Engineer: A glutamate on a helix of Hfq, the bacterial RNA-binding protein, sits among several side chains of our starting nanobody. Here are both chains, each numbered sequentially rather than by an antibody scheme.

Hfq target: MEQNNQAILQDQLLSKAMEENKPVTVYLTRGNRITGYVKSFDRFCILLEVNGEEQLIFKHAVSTVVPQR

Starting nanobody: QVQLVESGGGSVQAGGSLRLSCAASGRTSRLGSMAWFRQAPGKERENVAVIVLILGTTYYAESVKGRFTISRDNAKNTVYLQMNSLKPEDTAVYYCAATYYAADSLDIEPYVRYWGQGTQVTVSS

Predicted structure:
Amino acid sequence: MEQNNQAILQDQLLSKAMEENKPVTVYLTRGNRITGYVKSFDRFCILLEVNGEEQLIFKHAVSTVVPQR
Amino acid sequence: QVQLVESGGGSVQAGGSLRLSCAASGRTSRLGSMAWFRQAPGKERENVAVIVLILGTTYYAESVKGRFTISRDNAKNTVYLQMNSLKPEDTAVYYCAATYYAADSLDIEPYVRYWGQGTQVTVSS
């Protein structure tokens, strides 16, 4: 496996949020934020469901991901 | 929150076929990928096949390409491994695995969150 520990840790956080069926807030590097349920993720992207619609977020544009407590 | 139960293992002569099933129950709707791993006595566990559940994309270990097929039954949350042209070296305990990660290769073991109990496959000469 060639992935670094940072990539694995962020994906573990996304996995836990999906497992618990909890929304996350994704802060973009431009400063705006999007809150929704993680529908899927891969190495480059997070697919959020926001108010019944899907939004594809590219991980390179993300500054912070905050799962709901 | 997800349980995986394998079935379909057994003994078969070389050249034969077996079909393994893995039934997923619980909160399965967000699973991204499911996979089969195997472990022979004294060897490290290895990934055999992966299916990305949304897209249906599959990945196979080179040792099983052309002989094994991973597939899914969308109505039942069941994943199958059809194993044809079995060889004695395919003898192992086969484990079902599941992850929320949408895989892009076989290299998913660090992302696995759920494992089944395993089912024995024995291929005799």
């Amino acid at each position: 496996m060639e992935q670094n520990n940072q990539a694995i840790l962020q994906d573990q956080l996304l996995s836990k949020a999906m497992e618990e069926n909890k929304p996350v807030t994704v802060y973009l590097t431009r400063g705006n934020r999007i809150t929704g349920y993680v529908k899927s993720f891969d190495r480059f992207c997070i697919l959020l469901e926001v108010n019944g619609e899907e939004q594809l977020i590219f991980k390179h544009a993300v500054s912070t991901v905050v799962p709901q407590r | 929150q997800v349980q995986l139960v394998e079935s379909g293992g057994g003994s078969v002569q070389a050249g034969g076929s077996l079909r393994l099933s893995c039934a997923a129950s619980g909160r399965t709707s967000r699973l991204g990928s499911m996979a089969w791993f195997r472990q022979a006595p004294g060897k490290e566990r290895e990934n055999v096949a992966v299916i990305v559940l949304i897209l249906g994309t599959t990945y196979y270990a080179e040792s099983v390409k052309g002989r094994f097929t991973i597939s899914r039954d969308n109505a039942k949350n069941t994943v199958y491994l059809q194993m044809n042209s079995l060889k004695p070296e395919d003898t192992a305990v086969y484990y079902c695995a599941a992850t929320y990660y949408a895989a892009d290769s076989l290299d998913i073991e660090p992302y696995v969150r759920y494992w089944g109990q395993g089912t024995q496959v024995t291929v005799s000469s």

How do they meet?

Analyst: All structures and binding effects here are computed, not measured. That glutamate is Hfq's Glu19, touched by the binder's Gln1, Tyr100, Arg113 and Tyr114. The site follows the helix from Ala7 to Glu19 and takes in nearby strand and loop residues, including Ser40 to Arg43. Most contacts come from the binder's CDR3 loop.

Engineer: What happens with Y100V and D104I together?

Analyst: In CDR3, Tyr100 rests on Hfq's Ser15, Met18 and Glu19, and Asp104 forms a salt bridge with its Arg43. Predicted affinity falls sharply. The mutant has no reliable placement on the target. Losing either the broad ring or the charge pair could be responsible.

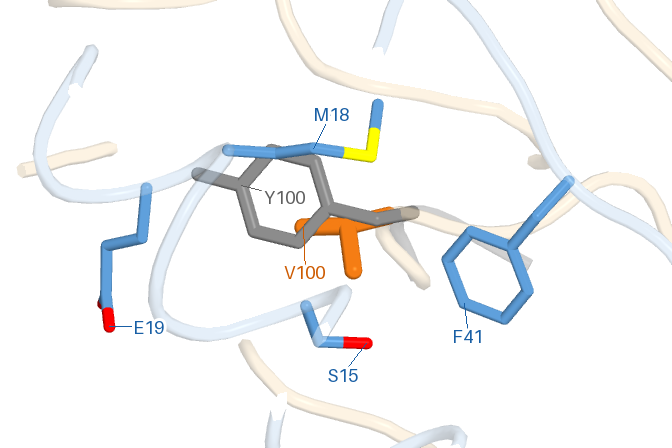
Y100V laid onto the earlier pose near Hfq's Ser15, Met18, Glu19 and Phe41, with the old side chain gray, the new one orange and target residues blue. In every panel, a dashed line is a polar contact in that particular model; the text goes by what most predictions agree on, which may be fewer bonds.

Engineer: And Y100W alone?

Analyst: This replaces the same helix-facing tyrosine with a larger ring. The calculation favors it, making this the best design so far. Trp100 covers the same residues, perhaps more fully. CDR1 shifts too: Arg27 gains a hydrogen bond to Hfq's Met18 backbone, and Arg30 trades its bond to Asn21 for a salt bridge with Glu49, so the benefit may be partly indirect.

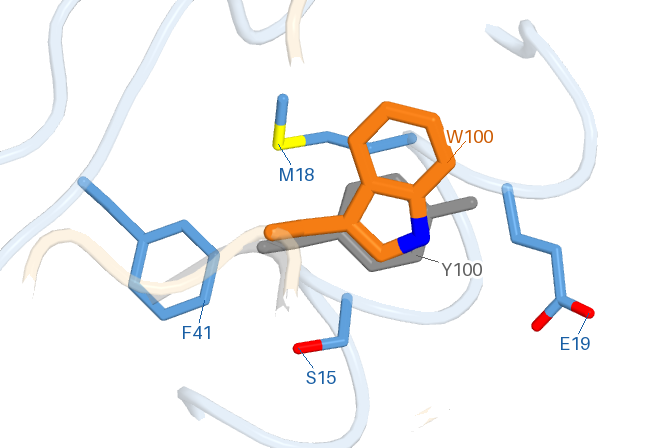
Y100W beside Hfq's Ser15, Met18, Glu19 and Phe41.

Engineer: What about R27E with D104L?

Analyst: The binder's Arg27 hydrogen-bonds to the backbone of Hfq's Met18 and Glu19 and leans on Asn21, while Asp104 pairs with Arg43. This mutant is strongly disfavored by the calculation, and its pose is uncertain. Glutamate may be repelled near Glu19, and leucine cannot form a salt bridge, but the effects can't be separated.

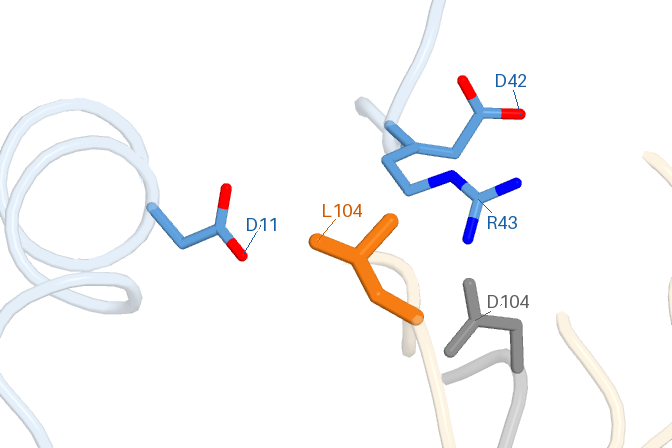
D104L near Hfq's Asp11, Asp42 and Arg43.

Engineer: How does Y114D fare?

Analyst: Tyr114, in CDR3, lies against Hfq's Glu19 and hydrogen-bonds to it. Predicted affinity drops steeply, and no dependable pose emerges. Aspartate probably puts like charges together while removing both the ring and its hydrogen-bond donor.

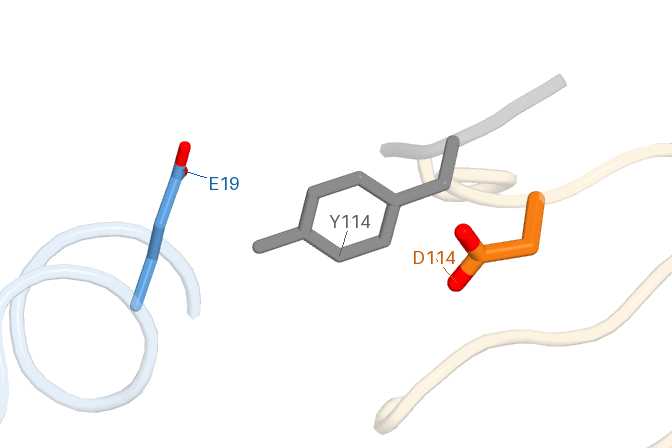
Y114D next to Hfq's Glu19.

Engineer: What does P110T do?

Analyst: Pro110 is a CDR3 residue with no lasting hold on Hfq. Predicted affinity is essentially unchanged, so proline stays. Thr110 does reach the target's Ile8, but that contact apparently adds little.

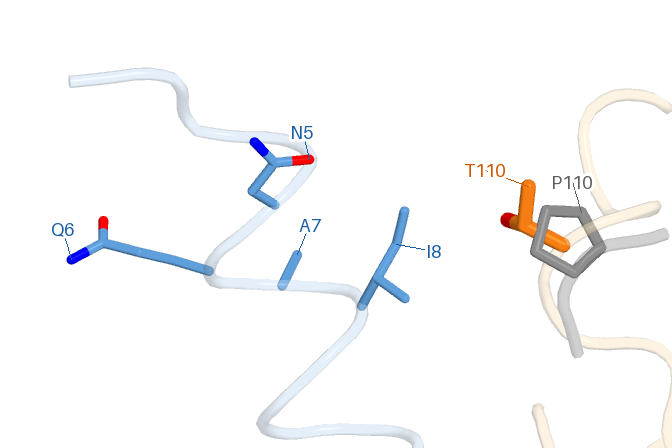
P110T near Hfq's Asn5, Gln6, Ala7 and Ile8.

Engineer: Suppose we make R113L?

Analyst: Arg113, also in CDR3, lies along Hfq's Ser15 and forms a salt bridge with Glu19. The calculation heavily disfavors leucine, leaving the binding geometry unresolved. A short, branched hydrocarbon likely makes a poor partner for this polar patch.

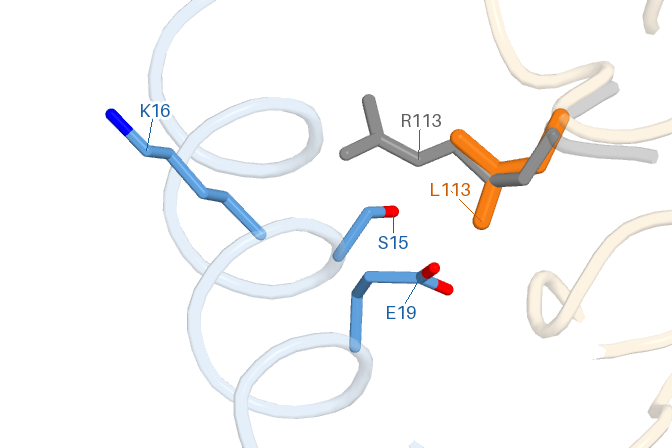
R113L beside Hfq's Ser15, Lys16 and Glu19.

Engineer: And R113Q?

Analyst: That puts a neutral amide in place of the arginine spanning Ser15 and Glu19. Predicted affinity falls, though less than with leucine. Gln113 touches Glu19 and hydrogen-bonds to it, but the salt bridge and Ser15 contact are gone, as is the binder's Tyr114 packing on Glu19. A hydrogen bond seems only a partial substitute.

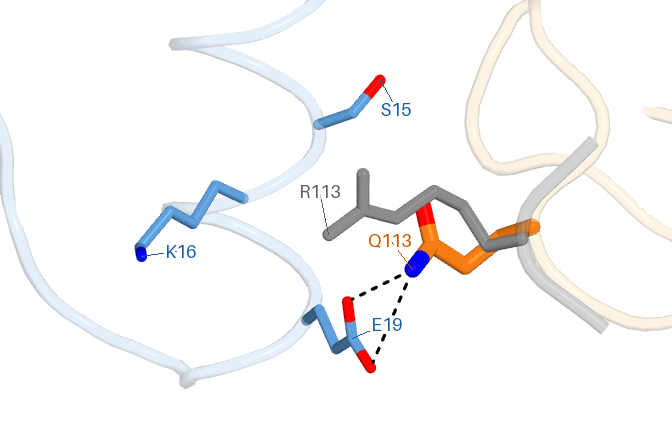
R113Q beside Hfq's Ser15, Lys16 and Glu19.

Engineer: What about R27N, in CDR1?

Analyst: Arg27 reaches the backbone of Hfq's Met18 and Glu19, alongside Asn21. The swap is disfavored by the calculation, and the mutant can't be placed with confidence. Asparagine may be too short to bond with the backbone there, and it lacks the positive charge that often suits a helix's C-terminal end.

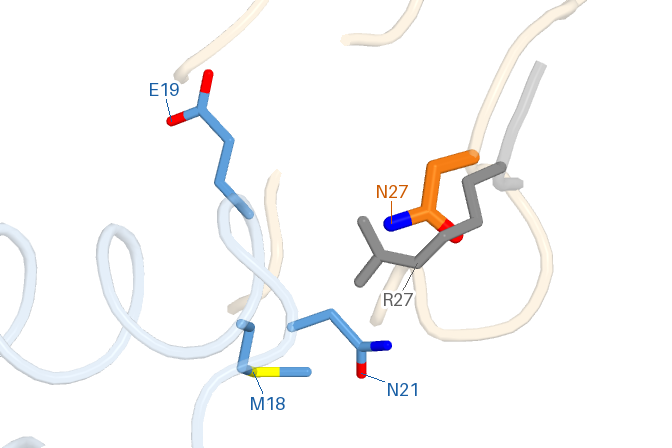
R27N near Hfq's Met18, Glu19 and Asn21.

Engineer: Does D107G matter?

Analyst: Asp107, in CDR3, makes no consistent contact with the target. The calculation is indifferent, and aspartate is retained. Gly107 makes none either, which probably explains the result.

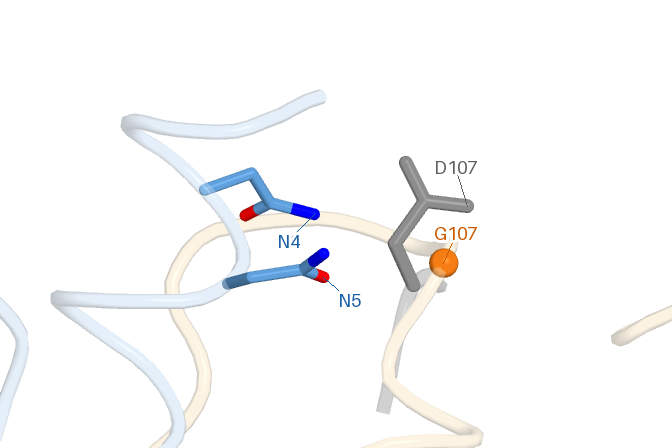
D107G with Hfq's Asn4 and Asn5.

Engineer: How about R30Y?

Analyst: In the best design so far, the binder's Arg30 touches Hfq's Met18 and pairs with Glu49. Predicted affinity declines with tyrosine, and no trustworthy pose results. The salt bridge becomes impossible and a stiff, bulky ring may fit badly, but the cause is uncertain.

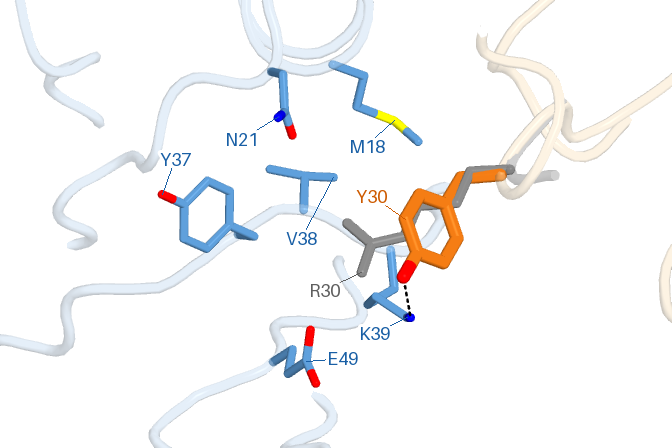
R30Y among Hfq's Met18, Asn21, Tyr37, Val38, Lys39 and Glu49.

Engineer: What comes of A102L?

Analyst: Ala102, in CDR3, forms a backbone-to-backbone hydrogen bond with Hfq's Phe41. Predicted affinity rises, and this mutant becomes the best design so far. Leu102 keeps that bond and adds packing against Ser40, Phe41 and Asp42. The backbone probably anchors the position while the larger side chain covers surface that alanine left open.

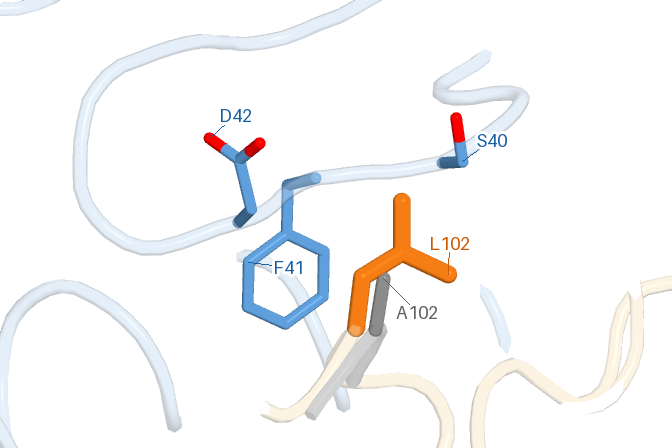
A102L against Hfq's Ser40, Phe41 and Asp42.

Engineer: And R113K?

Analyst: Lysine keeps the charge of the arginine that contacts Ser15 and Glu19. It is strongly disfavored by the calculation. Lys113 still pairs with Glu19 and bonds to Hfq's Gln12, while the binder's Tyr111 gains a bond to Asp11. However, position 113 leaves Ser15, Tyr114 stops packing on Glu19, and Arg30 loses a contact with Hfq's Lys39. Arginine's reach and flat tip may matter beyond charge, although the contacts don't explain why lysine costs more than glutamine did.

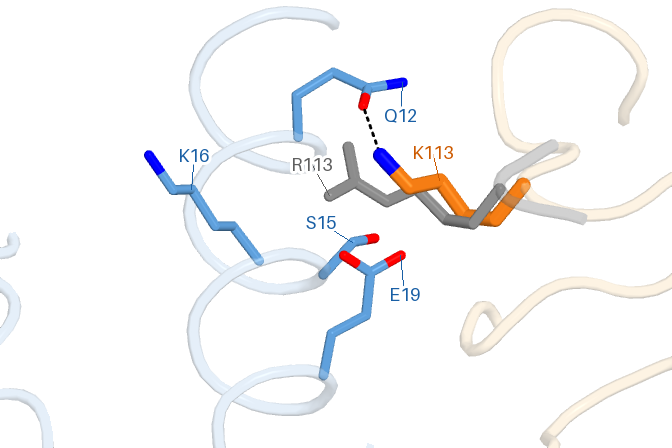
R113K near Hfq's Gln12, Ser15, Lys16 and Glu19.

Engineer: What about D107E?

Analyst: This lengthens the binder's aspartate, which has no stable target partner. Predicted affinity holds about level, and the swap isn't kept. Glu107 only grazes Hfq's Gln3, apparently too lightly to matter.

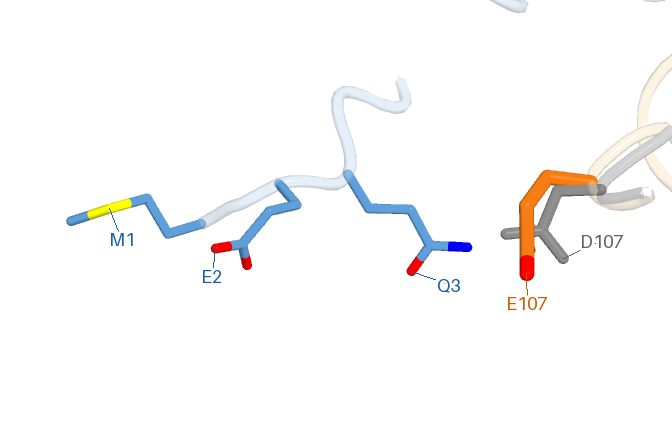
D107E near Hfq's Met1, Glu2 and Gln3.

Engineer: And R113P?

Analyst: Again the arginine on Ser15 and Glu19 is replaced. Predicted affinity plunges, with no credible pose. Proline can neither form a salt bridge nor donate a hydrogen bond, and it may also distort the loop.

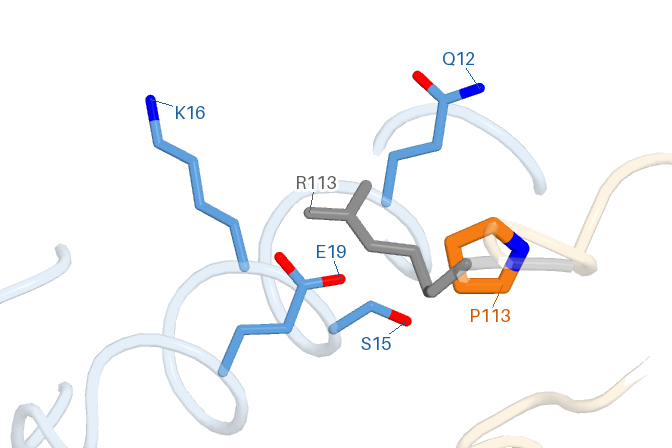
R113P near Hfq's Gln12, Ser15, Lys16 and Glu19.

Engineer: What if Y101G and Y111F come together?

Analyst: Both are in CDR3, where Tyr101 rests on Hfq's Phe41 and Asp42, and Tyr111 on Asp11. The calculation strongly favors the pair, so both enter the best design so far. Gly101 just brushes Asp11, Ser15 and Phe41, while Phe111 spreads over Ala7, Ile8 and Asp11. Removing one ring may let the loop settle closer, and phenylalanine suits the nonpolar Ala7 and Ile8. This mutant alone can't divide the credit.

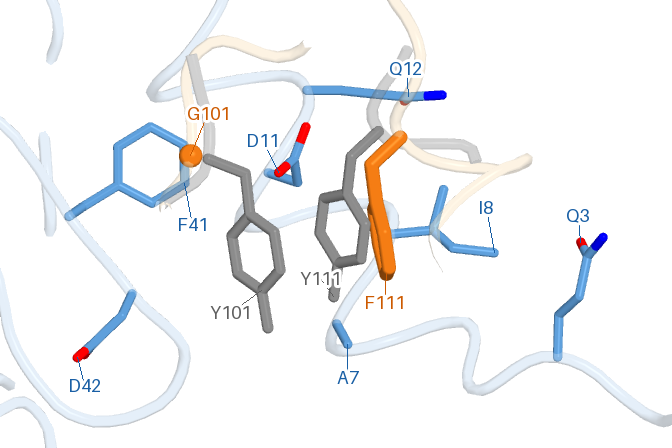
Y111F and Y101G with target residues including Ala7, Ile8, Asp11, Phe41 and Asp42.

Engineer: What does A103P do?

Analyst: The binder's Ala103 sits in CDR3 without a persistent target contact. There is no real change in predicted affinity, so alanine stays. Pro103 is also clear of Hfq, and the loop appears to tolerate its rigidity.

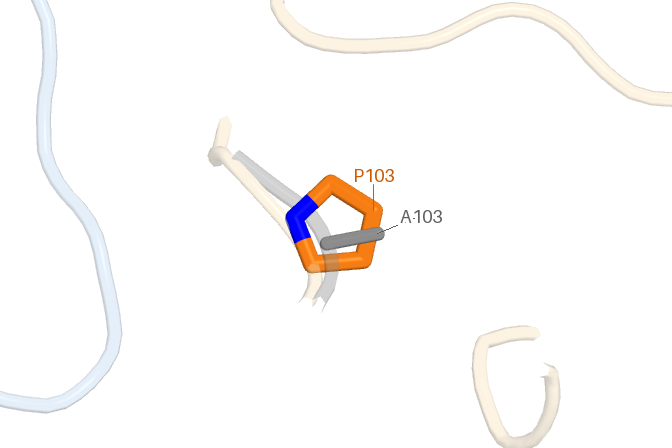
A103P, with no target residue close enough to be drawn.

Engineer: How about R30N, I54S, W100Y and A103P at once?

Analyst: Arg30 now bonds to Hfq's Val38 backbone, touches Lys39 and pairs with Glu49. Trp100 covers Ser15, Met18 and Glu19, while Ile54, in CDR2, and Ala103 have no regular contacts. Predicted affinity rises, and all these swaps join the best design so far.

Asn30 rests on Met18, Tyr100 keeps tryptophan's partners, and the binder's Gln1 regains contact with Glu19. Ser54 and Pro103 remain off the interface. The contacts don't explain the gain, and no single swap can claim it, but the Glu49 salt bridge appears dispensable here.

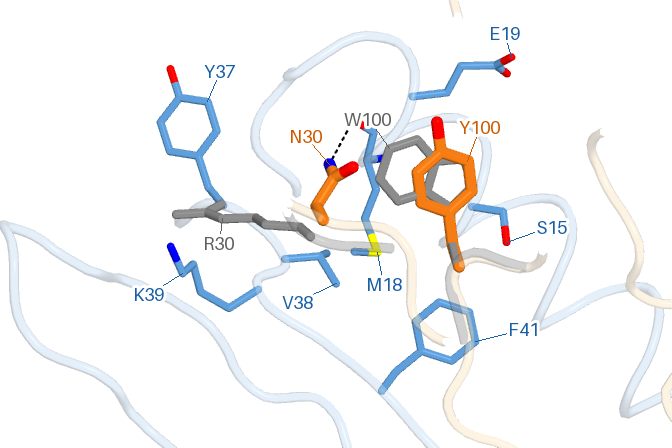
W100Y and R30N with target residues including Ser15, Met18, Glu19, Val38 and Lys39.

Engineer: What about G101Y with R113W?

Analyst: Gly101 skims Hfq's Asp11, Ser15 and Phe41, and Arg113 holds Ser15 and Glu19. The combination is heavily disfavored by the calculation. Tyr101 meets Phe41, Asp42 and Arg43, while Trp113 lies across Gln12, Ser15, Lys16 and Glu19, hydrogen-bonding to the glutamate. Yet the salt bridge is gone, Gln1 leaves Glu19, and the binder's Phe111 leaves Ile8. The added bulk may displace the loop.

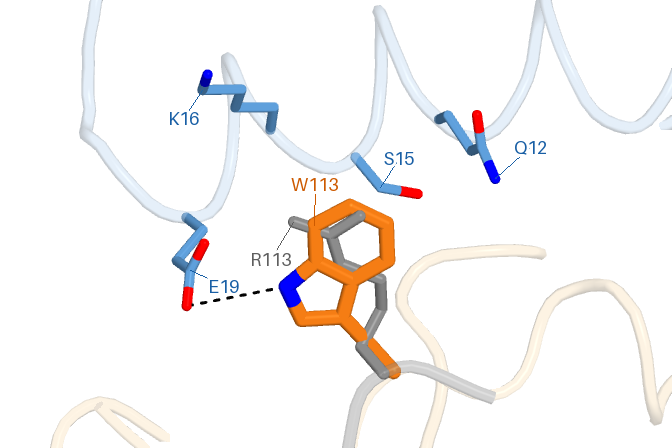
R113W against Hfq's Gln12, Ser15, Lys16 and Glu19.

Engineer: And G101Y by itself?

Analyst: Only the glycine near Asp11, Ser15 and Phe41 changes. Predicted affinity falls a long way. Tyr101 returns to Phe41 and Asp42, so touching more surface doesn't seem to help here. Glycine's small size or backbone freedom probably lets the loop fit. This suggests Y101G contributed to the earlier gain, and it leaves the separate effect of R113W unknown.

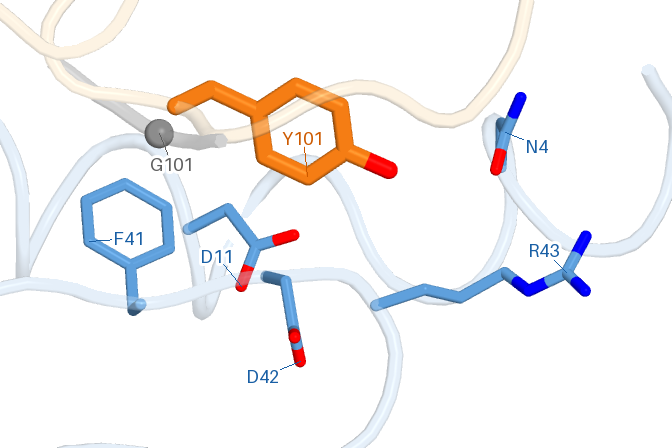
G101Y near Hfq's Asn4, Asp11, Phe41, Asp42 and Arg43.

Engineer: Which design comes out best overall?

Analyst: The one carrying R30N, I54S, Y101G, A102L, A103P and Y111F, with position 100 back at tyrosine. Its predicted affinity is far above the start's, and its modelled interface is confident.

Final nanobody: QVQLVESGGGSVQAGGSLRLSCAASGRTSNLGSMAWFRQAPGKERENVAVIVLSLGTTYYAESVKGRFTISRDNAKNTVYLQMNSLKPEDTAVYYCAATYGLPDSLDIEPFVRYWGQGTQVTVSS

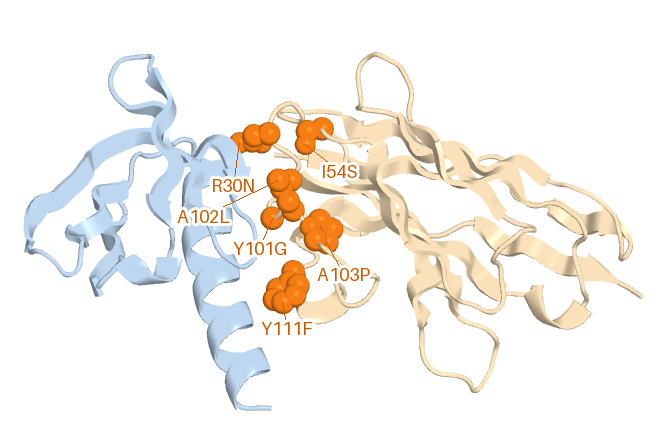
The final complex, with Hfq pale blue, the binder pale orange and side chains that differ from the start as orange spheres.

Engineer: So what does this target want from a binder?

Analyst: Around Hfq's Glu19, the predictions favor Arg113 for a salt bridge, Tyr114 for a hydrogen bond and Arg27 to reach the backbone. They favor an aromatic ring at binder position 100 over Ser15 and Met18, then glycine at 101 and leucine at 102, whose backbone bonds to Hfq's Phe41. The best design also has Phe111 on Ala7 and Ile8, and Asp104 paired with Arg43, though neither position is changed alone. Binder positions 103, 107 and 110 tolerate the swaps tried.

The predictions argue against an acid facing Glu19, a shorter amide at 27, tyrosine at 30 or 101, and replacing Arg113, even with lysine.